# Mutations in a nanobody directed at a DUF2835 domain-containing protein

The target is a DUF2835 domain-containing protein from Gammaproteobacteria.

Target sequence: MNQIVVDIHIDSEEVLKAYHGAEFVYAQALDGRRIRFPVNILWSFIGHDGIHGRFVITYNDHNKFERVERL

Starting nanobody, numbered sequentially along the chain: QVQLVESGGGLVQAGGSLRLSCAASGSISGINAMGWYRQAPGKERELVAAIFSRGVALYADSVKGRFTISRDNAKNTVYLQMNSLKPEDTAVYYCNFAKFRGSLDTADRIAYWGKGTPVTVSS

The two are predicted to dock like this:
């Protein structure tokens, strides 16, 4: 089981585009790793101003998403 | 199997209002988002509005302030209230329900589509 911590700041217009286009978020983790993931794994954190916060993403050894938590 | 049925479309004068409804038949669970798309003759289908499971609604700039998306979770139904309609809003309107499946390397989503309801706004 693997974890990565990222800061995410996506405004509402970009969230709407990602919903339509199934777009990816490209982020640099606090530990320096770069990660790409579909924006839809953050669906429960969508607010009226978009998606904002520091998140812990948990995934398995086959890069399958397990959960996301806001810090 | 989930089937989506739209209703509420029709002919309306500019400045008028319409309310679209979209209901799912059958048993569904885990729907993350519901949305409305539209496609005018000779144009590509475009997203109009989306509402997420926690109640957050997002809109295309062209409809902000005029359209309101809402959902009734008990009825598995999504609505689009369309006010101050313009001829440019003329299109076939489609509803969409989506489930997201977790994968870091693919945008895994299951989408259910309605067959569309036509809306014509006359000048």
């Amino acid at each position: 089981m693997n974890q990565i911590v990222v800061d995410i700041h996506i405004d509402s217009e970009e969230v709407l585009k990602a919903y339509h286009g199934a777009e990816f978020v490209y982020a640099q983790a606090l530990d320096g790793r770069r990660i790409r993931f579909p924006v839809n794994i953050l669906w429960s954190f969508i607010g009226h101003d978009g998606i904002h916060g520091r998140f812990v993403i948990t995934y398995n050894d086959h890069n399958k998403f397990e959960r996301v938590e806001r810090l | 199997q989930v089937q989506l049925v739209e209703s509420g479309g029709g002919l309306v004068q500019a400045g008028g209002s319409l309310r679209l409804s979209c209901a799912a038949s059958g048993s569904i669970s885990g729907i993350n988002a519901m949305g409305w798309y539209r496609q005018a003759p000779g144009k590509e289908r475009e997203l109009v509005a989306a509402i997420f499971s926690r109640g957050v609604a997002l809109y295309a700039d062209s409809v902000k302030g005029r359209f309101t998306i809402s959902r009734d979770n008990a009825k598995n139904t999504v609505y689009l209230q369309m006010n101050s309609l313009k001829p440019e809003d003329t299109a076939v309107y489609y509803c969409n329900f989506a489930k997201f499946r977790g994968s870091l390397d693919t945008a895994d989503r299951i989408a259910y589509w309605g067959k569309g309801t036509p809306v014509t706004v006359s000048s």

All structures and binding effects described here are computed predictions, and none has been measured.

## T106S

T106S is predicted to leave the stability of the complex about unchanged. This CDR3 threonine only grazes target F24 and P38, as does serine, so the missing methyl group appears to contribute little. The starting nanobody remains the baseline.

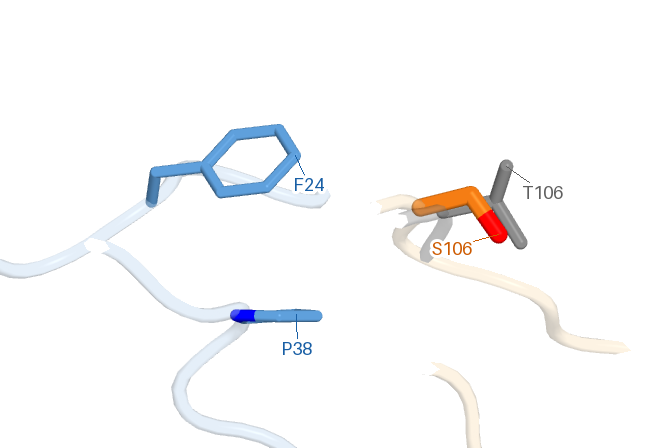
T106S beside target F24 and P38, with the old side chain in gray, the new one in orange and target residues in blue. In every panel, a dashed line is a polar contact in that particular model; the text counts only contacts that most of the models share.

## G102D + L104F + T106S

By the model, G102D + L104F + T106S is about as likely to bind as the baseline, and it is not retained. In CDR3, D102 rests against target F65. F104 trades leucine's contact with target Y59 and a backbone hydrogen bond to N63 for a hydrophobic cluster of I35, F37, I41, I57 and F65. These gains and losses may cancel.

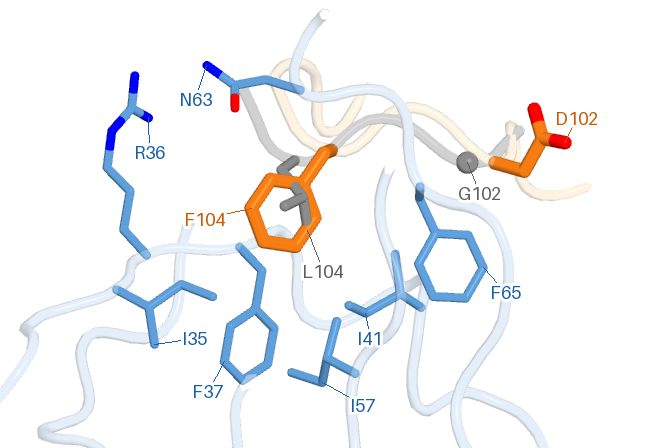
L104F and G102D among target I35, F37, I41, I57, N63 and F65.

## S53R

S53R has no clear effect on predicted stability, so the baseline stands. The CDR2 serine lies at the edge of target W43, whereas arginine finds no lasting partner. Its extra length and charge seem to go unused.

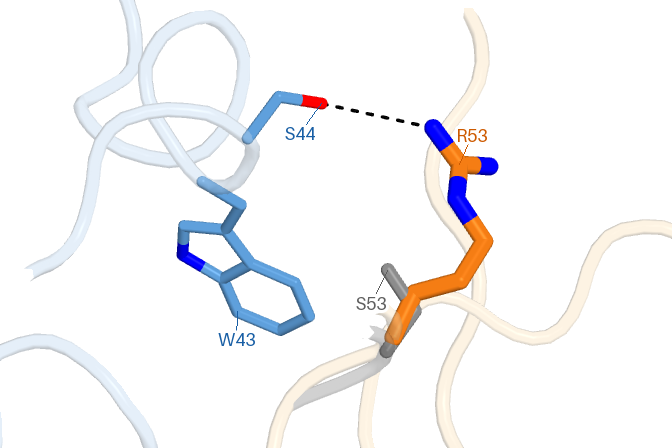
S53R with target W43 and S44.

## F100L

F100L leaves the modelled likelihood of binding much the same and is not adopted. The CDR3 phenylalanine lies against target Y19, N40 and W43, and the smaller leucine keeps only Y19 and N40. Hydrogen bonds also shift: binder N96 and L104 lose theirs, while R101 bonds to target N40 and R109 gains a bond to target Y19, perhaps in compensation.

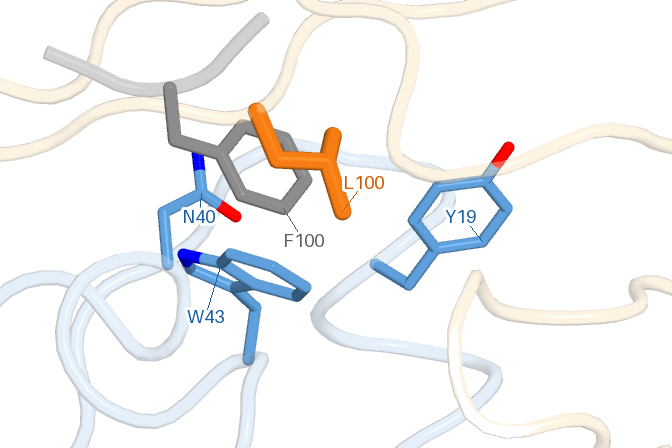
F100L with target Y19, N40 and W43.

## L58N + F100H + L104T

L58N + F100H + L104T is predicted to destabilize the complex and is discarded. In the baseline, L58 in CDR2 meets target V15, while in CDR3 F100 meets target Y19, N40 and W43 and L104 meets target Y59. All three become more polar, which plausibly weakens hydrophobic packing. However, the mutant cannot be placed reliably on the target, and no single mutation can be blamed.

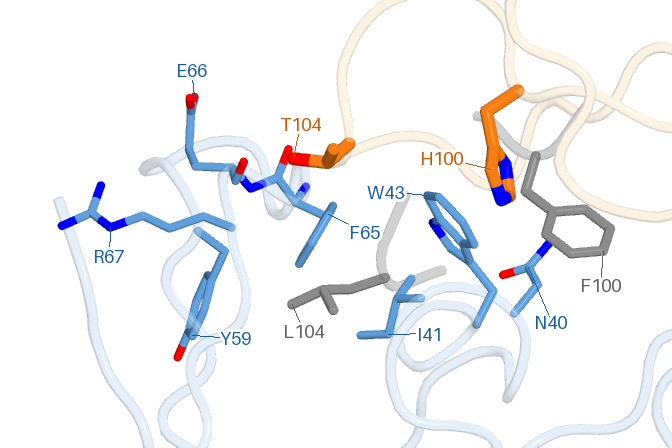
L104T and F100H, laid onto the baseline pose, near target N40, W43, Y59 and F65.

## F52K + Y59I + T106Y

The mutant F52K + Y59I + T106Y is less likely to bind, by the model, and the baseline is kept. F52 in CDR2 sits against target Y19 and I46, whereas binder Y59 only brushes target L16, and T106 is similarly peripheral. A charged lysine would seem ill suited to the ring's nonpolar site, but its effect is not isolated and the mutant's binding geometry is uncertain.

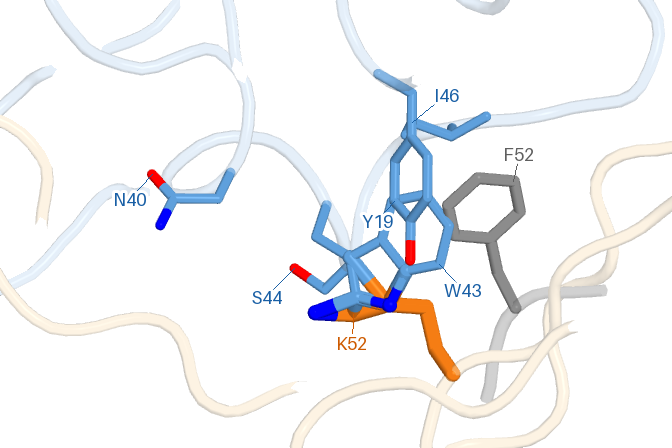
F52K with target Y19, W43 and I46.

## A98L

A98L is predicted to stabilize the complex and becomes the baseline. Alanine at this CDR3 position scarcely reaches target Y19, while leucine packs against it, probably filling a space beside the ring. Other binder residues engage as well: the G35 backbone hydrogen bonds to Y19, framework Y37 meets the same tyrosine, and F52 reaches target V15.

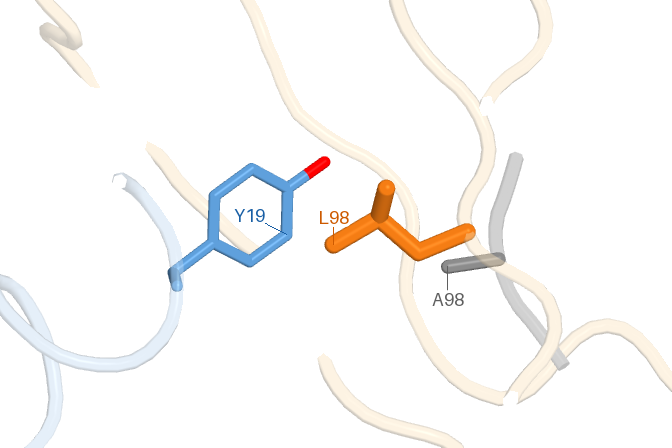
A98L beside target Y19.

## R54Q

Adding R54Q to the A98L baseline is predicted to be neutral, and the mutation is not kept. The CDR2 arginine touches target S44 and hydrogen bonds to its backbone. Glutamine still touches S44 but bonds to the backbone of target W43 and I46. Backbone groups can pair with either side chain, so a positive charge appears unnecessary.

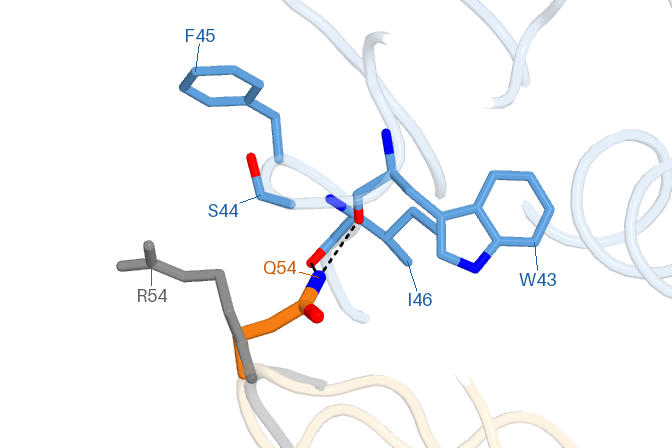
R54Q alongside target W43, S44, F45 and I46.

## S29F + L98A + T106S

S29F + L98A + T106S lowers the modelled likelihood of binding, leaving A98L as the baseline. Position 29 in CDR1 makes no persistent contact with either side chain, and position 106 stays marginal. Alanine at 98 withdraws from target Y19, while binder F52, L104 and R109 lose contacts with target V15, F37 and A18, respectively. Given the effect of A98L alone, its reversal is the likeliest cause.

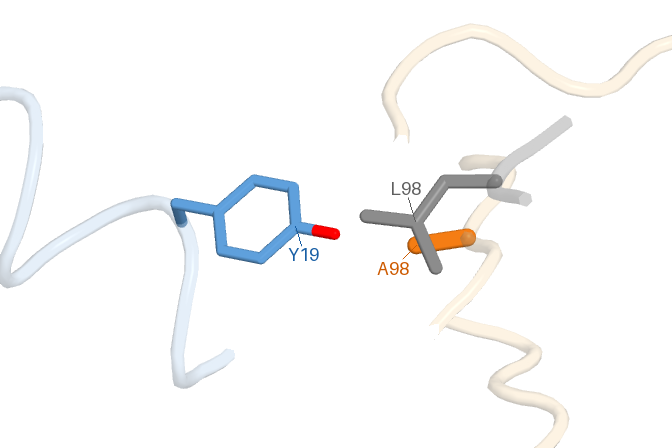
L98A beside target Y19.

## F52L

F52L is predicted to destabilize the complex severely and is rejected. In the baseline, this CDR2 phenylalanine spans target V15, Y19, W43 and I46; with leucine, no dependable binding arrangement emerges. Because the mutation stands alone and preserves hydrophobicity, it suggests that the site needs the breadth and flatness of an aromatic ring.

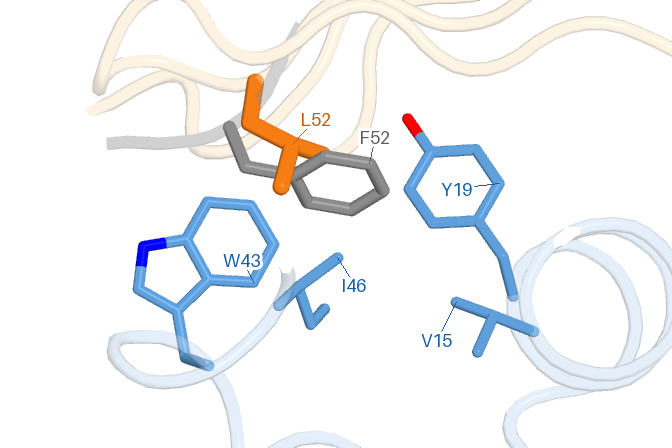
F52L among target V15, Y19, W43 and I46.

## Y59E + N96T + F100L

With Y59E + N96T + F100L, the nanobody is less likely to bind, by the model, and the baseline holds. Binder position 59 remains barely in reach of target L16. In CDR3, T96 gives up the hydrogen bonds and packing that asparagine makes with target Y19, and L100 keeps target N40 but loses W43. Since F100L alone is neutral in the starting nanobody, N96T is a reasonable suspect, although it is not tested separately.

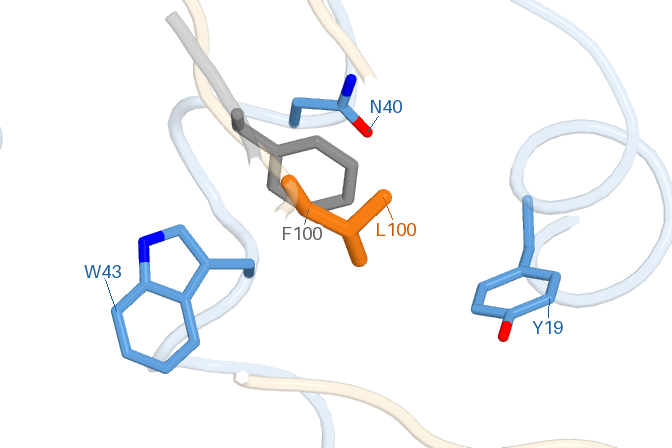
F100L near target Y19, N40 and W43.

## S53N + L98A + T106S

S53N + L98A + T106S is expected to destabilize the complex and is set aside. Neither serine nor asparagine at 53 holds a target contact, and S106 merely skims target F24. Alanine at 98 again loses the packing on target Y19, and binder R109 loses bonds to the target backbone at A18 and G21. This repetition supports a role for bulk at 98.

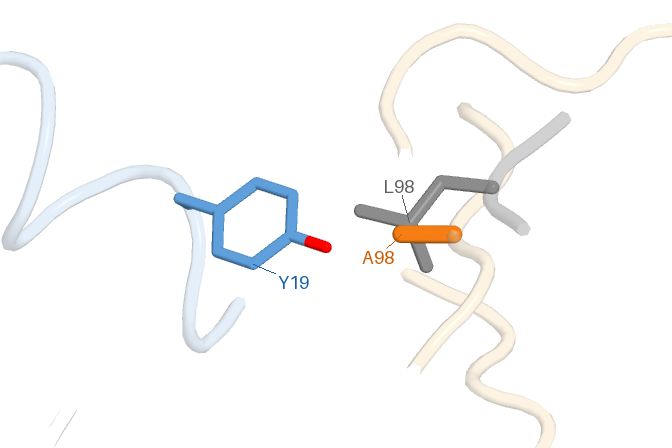
L98A with target Y19.

## G102L

G102L makes the nanobody more likely to bind, by the model, and the baseline becomes A98L + G102L. Glycine at this CDR3 position hardly touches target F65. Leucine extends onto target N40, I41, W43 and F65, and covering this largely hydrophobic patch apparently outweighs the lost contact between binder L104 and target F37.

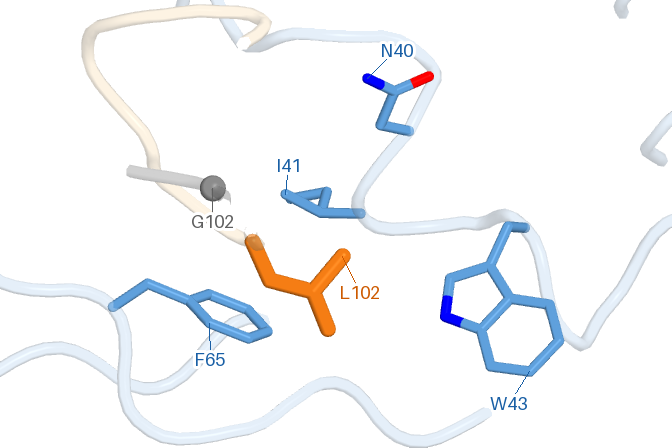
G102L among target N40, I41, W43 and F65.

## L102R

L102R is predicted neither to stabilize nor to destabilize the complex appreciably, so leucine stays. Arginine keeps the contacts with target N40, I41 and F65, though not W43. Its long aliphatic stem can probably stand in for leucine, which suggests that reach matters more here than a wholly nonpolar side chain.

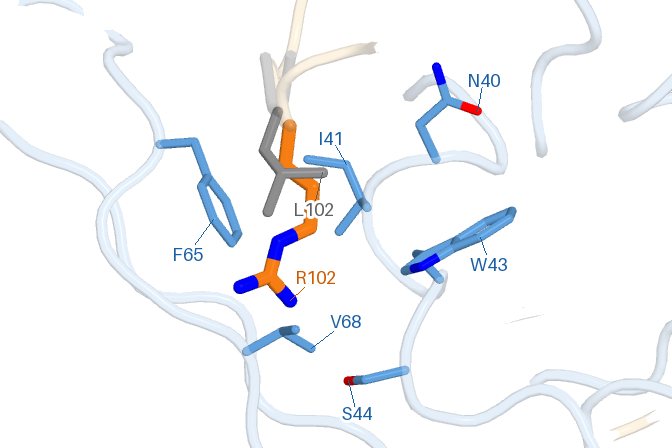
L102R with target N40, I41, W43 and F65.

## A57L + Y59R + L102H

By the model, A57L + Y59R + L102H is far less likely to bind, and it is dropped. In the baseline, CDR2 residues A57 and Y59 lie just within reach of target H48 and L16, respectively. Added bulk or charge there could interfere, or histidine could fit poorly on the patch that L102 covers. The mutant has no trustworthy pose, so contacts cannot distinguish these possibilities.

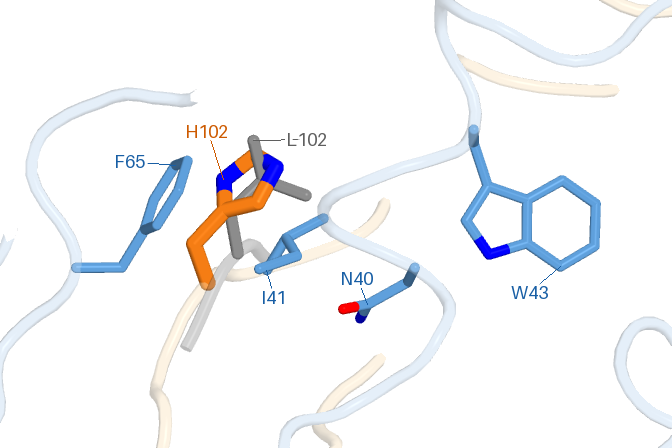
L102H near target N40, I41, W43 and F65.

## T106S with A98L + G102L

T106S again makes no appreciable difference to predicted stability, and threonine is retained. Serine keeps a glancing contact with target P38 and loses the one with F24. Position 106 thus appears to remain peripheral after the other changes in CDR3.

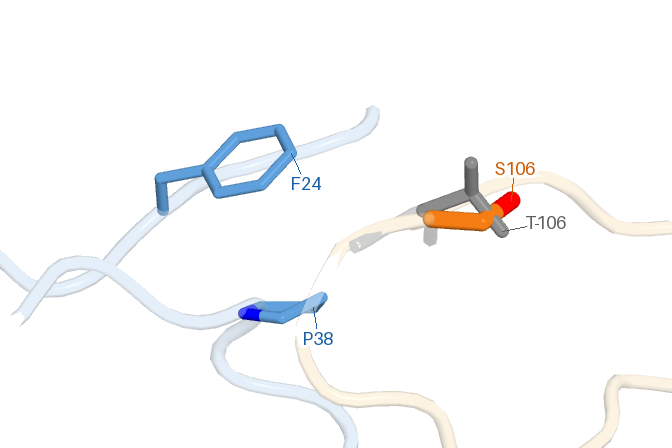
T106S beside target F24 and P38.

## F52Y + S53L + R54Q

F52Y + S53L + R54Q is predicted to stabilize the complex, and all three CDR2 mutations are carried forward. Y52 preserves an aromatic ring against target Y19 and I46 but no longer meets V15. L53 lies on target W43, as serine does in this baseline, but offers more nonpolar surface. Q54 moves its hydrogen bonding from the backbone of target S44 to that of W43 and I46. Binder Y37 and R109 also gain contacts with target H20. R54Q alone is neutral on an earlier baseline, but the benefit here cannot be assigned to any one mutation.

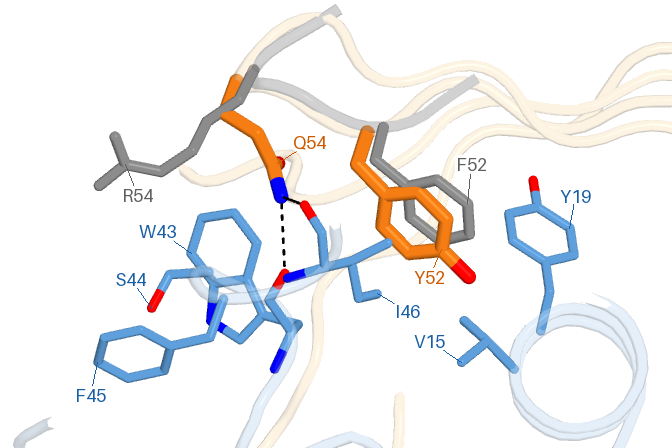
F52Y and R54Q with target V15, Y19, W43, S44 and I46.

## F52Y + S53L + R54Q + A98L + G102L

The best design overall combines these five mutations. By the model, it is far more likely to bind than the starting nanobody, although its interface is predicted with only moderate confidence.

Final sequence: QVQLVESGGGLVQAGGSLRLSCAASGSISGINAMGWYRQAPGKERELVAAIYLQGVALYADSVKGRFTISRDNAKNTVYLQMNSLKPEDTAVYYCNFLKFRLSLDTADRIAYWGKGTPVTVSS

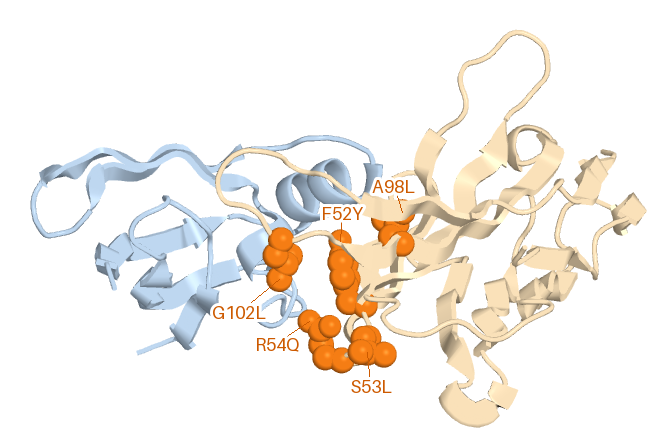
The final complex, with the target in pale blue, the binder in pale orange and side chains that differ from the start as orange spheres.

The predictions favor a binder that encloses target Y19. Binder A33, Y37, L47, A50, Y52 and L98 pack around it, while N96 and the G35 backbone supply hydrogen bonds. The clearest preferences are an aromatic ring at 52 and leucine over alanine at 98.

The target surface formed by N40, I41, W43 and F65 favors a side chain long enough to cover it from binder position 102, with leucine and arginine about equal. Binder F100 and L53 add packing on W43, and Q54 suits the nearby target backbone, although L53 and Q54 show a predicted benefit only together with Y52. Binder position 100 tolerates leucine in the starting nanobody, and 106 accepts serine or threonine.

The changes to avoid are loss of the ring at 52 and a return to alanine at 98 or glycine at 102. The predictions also caution against replacing N96, making 58, 100 and 104 polar together, or combining A57L + Y59R + L102H, though that evidence comes only from mutants with several changes.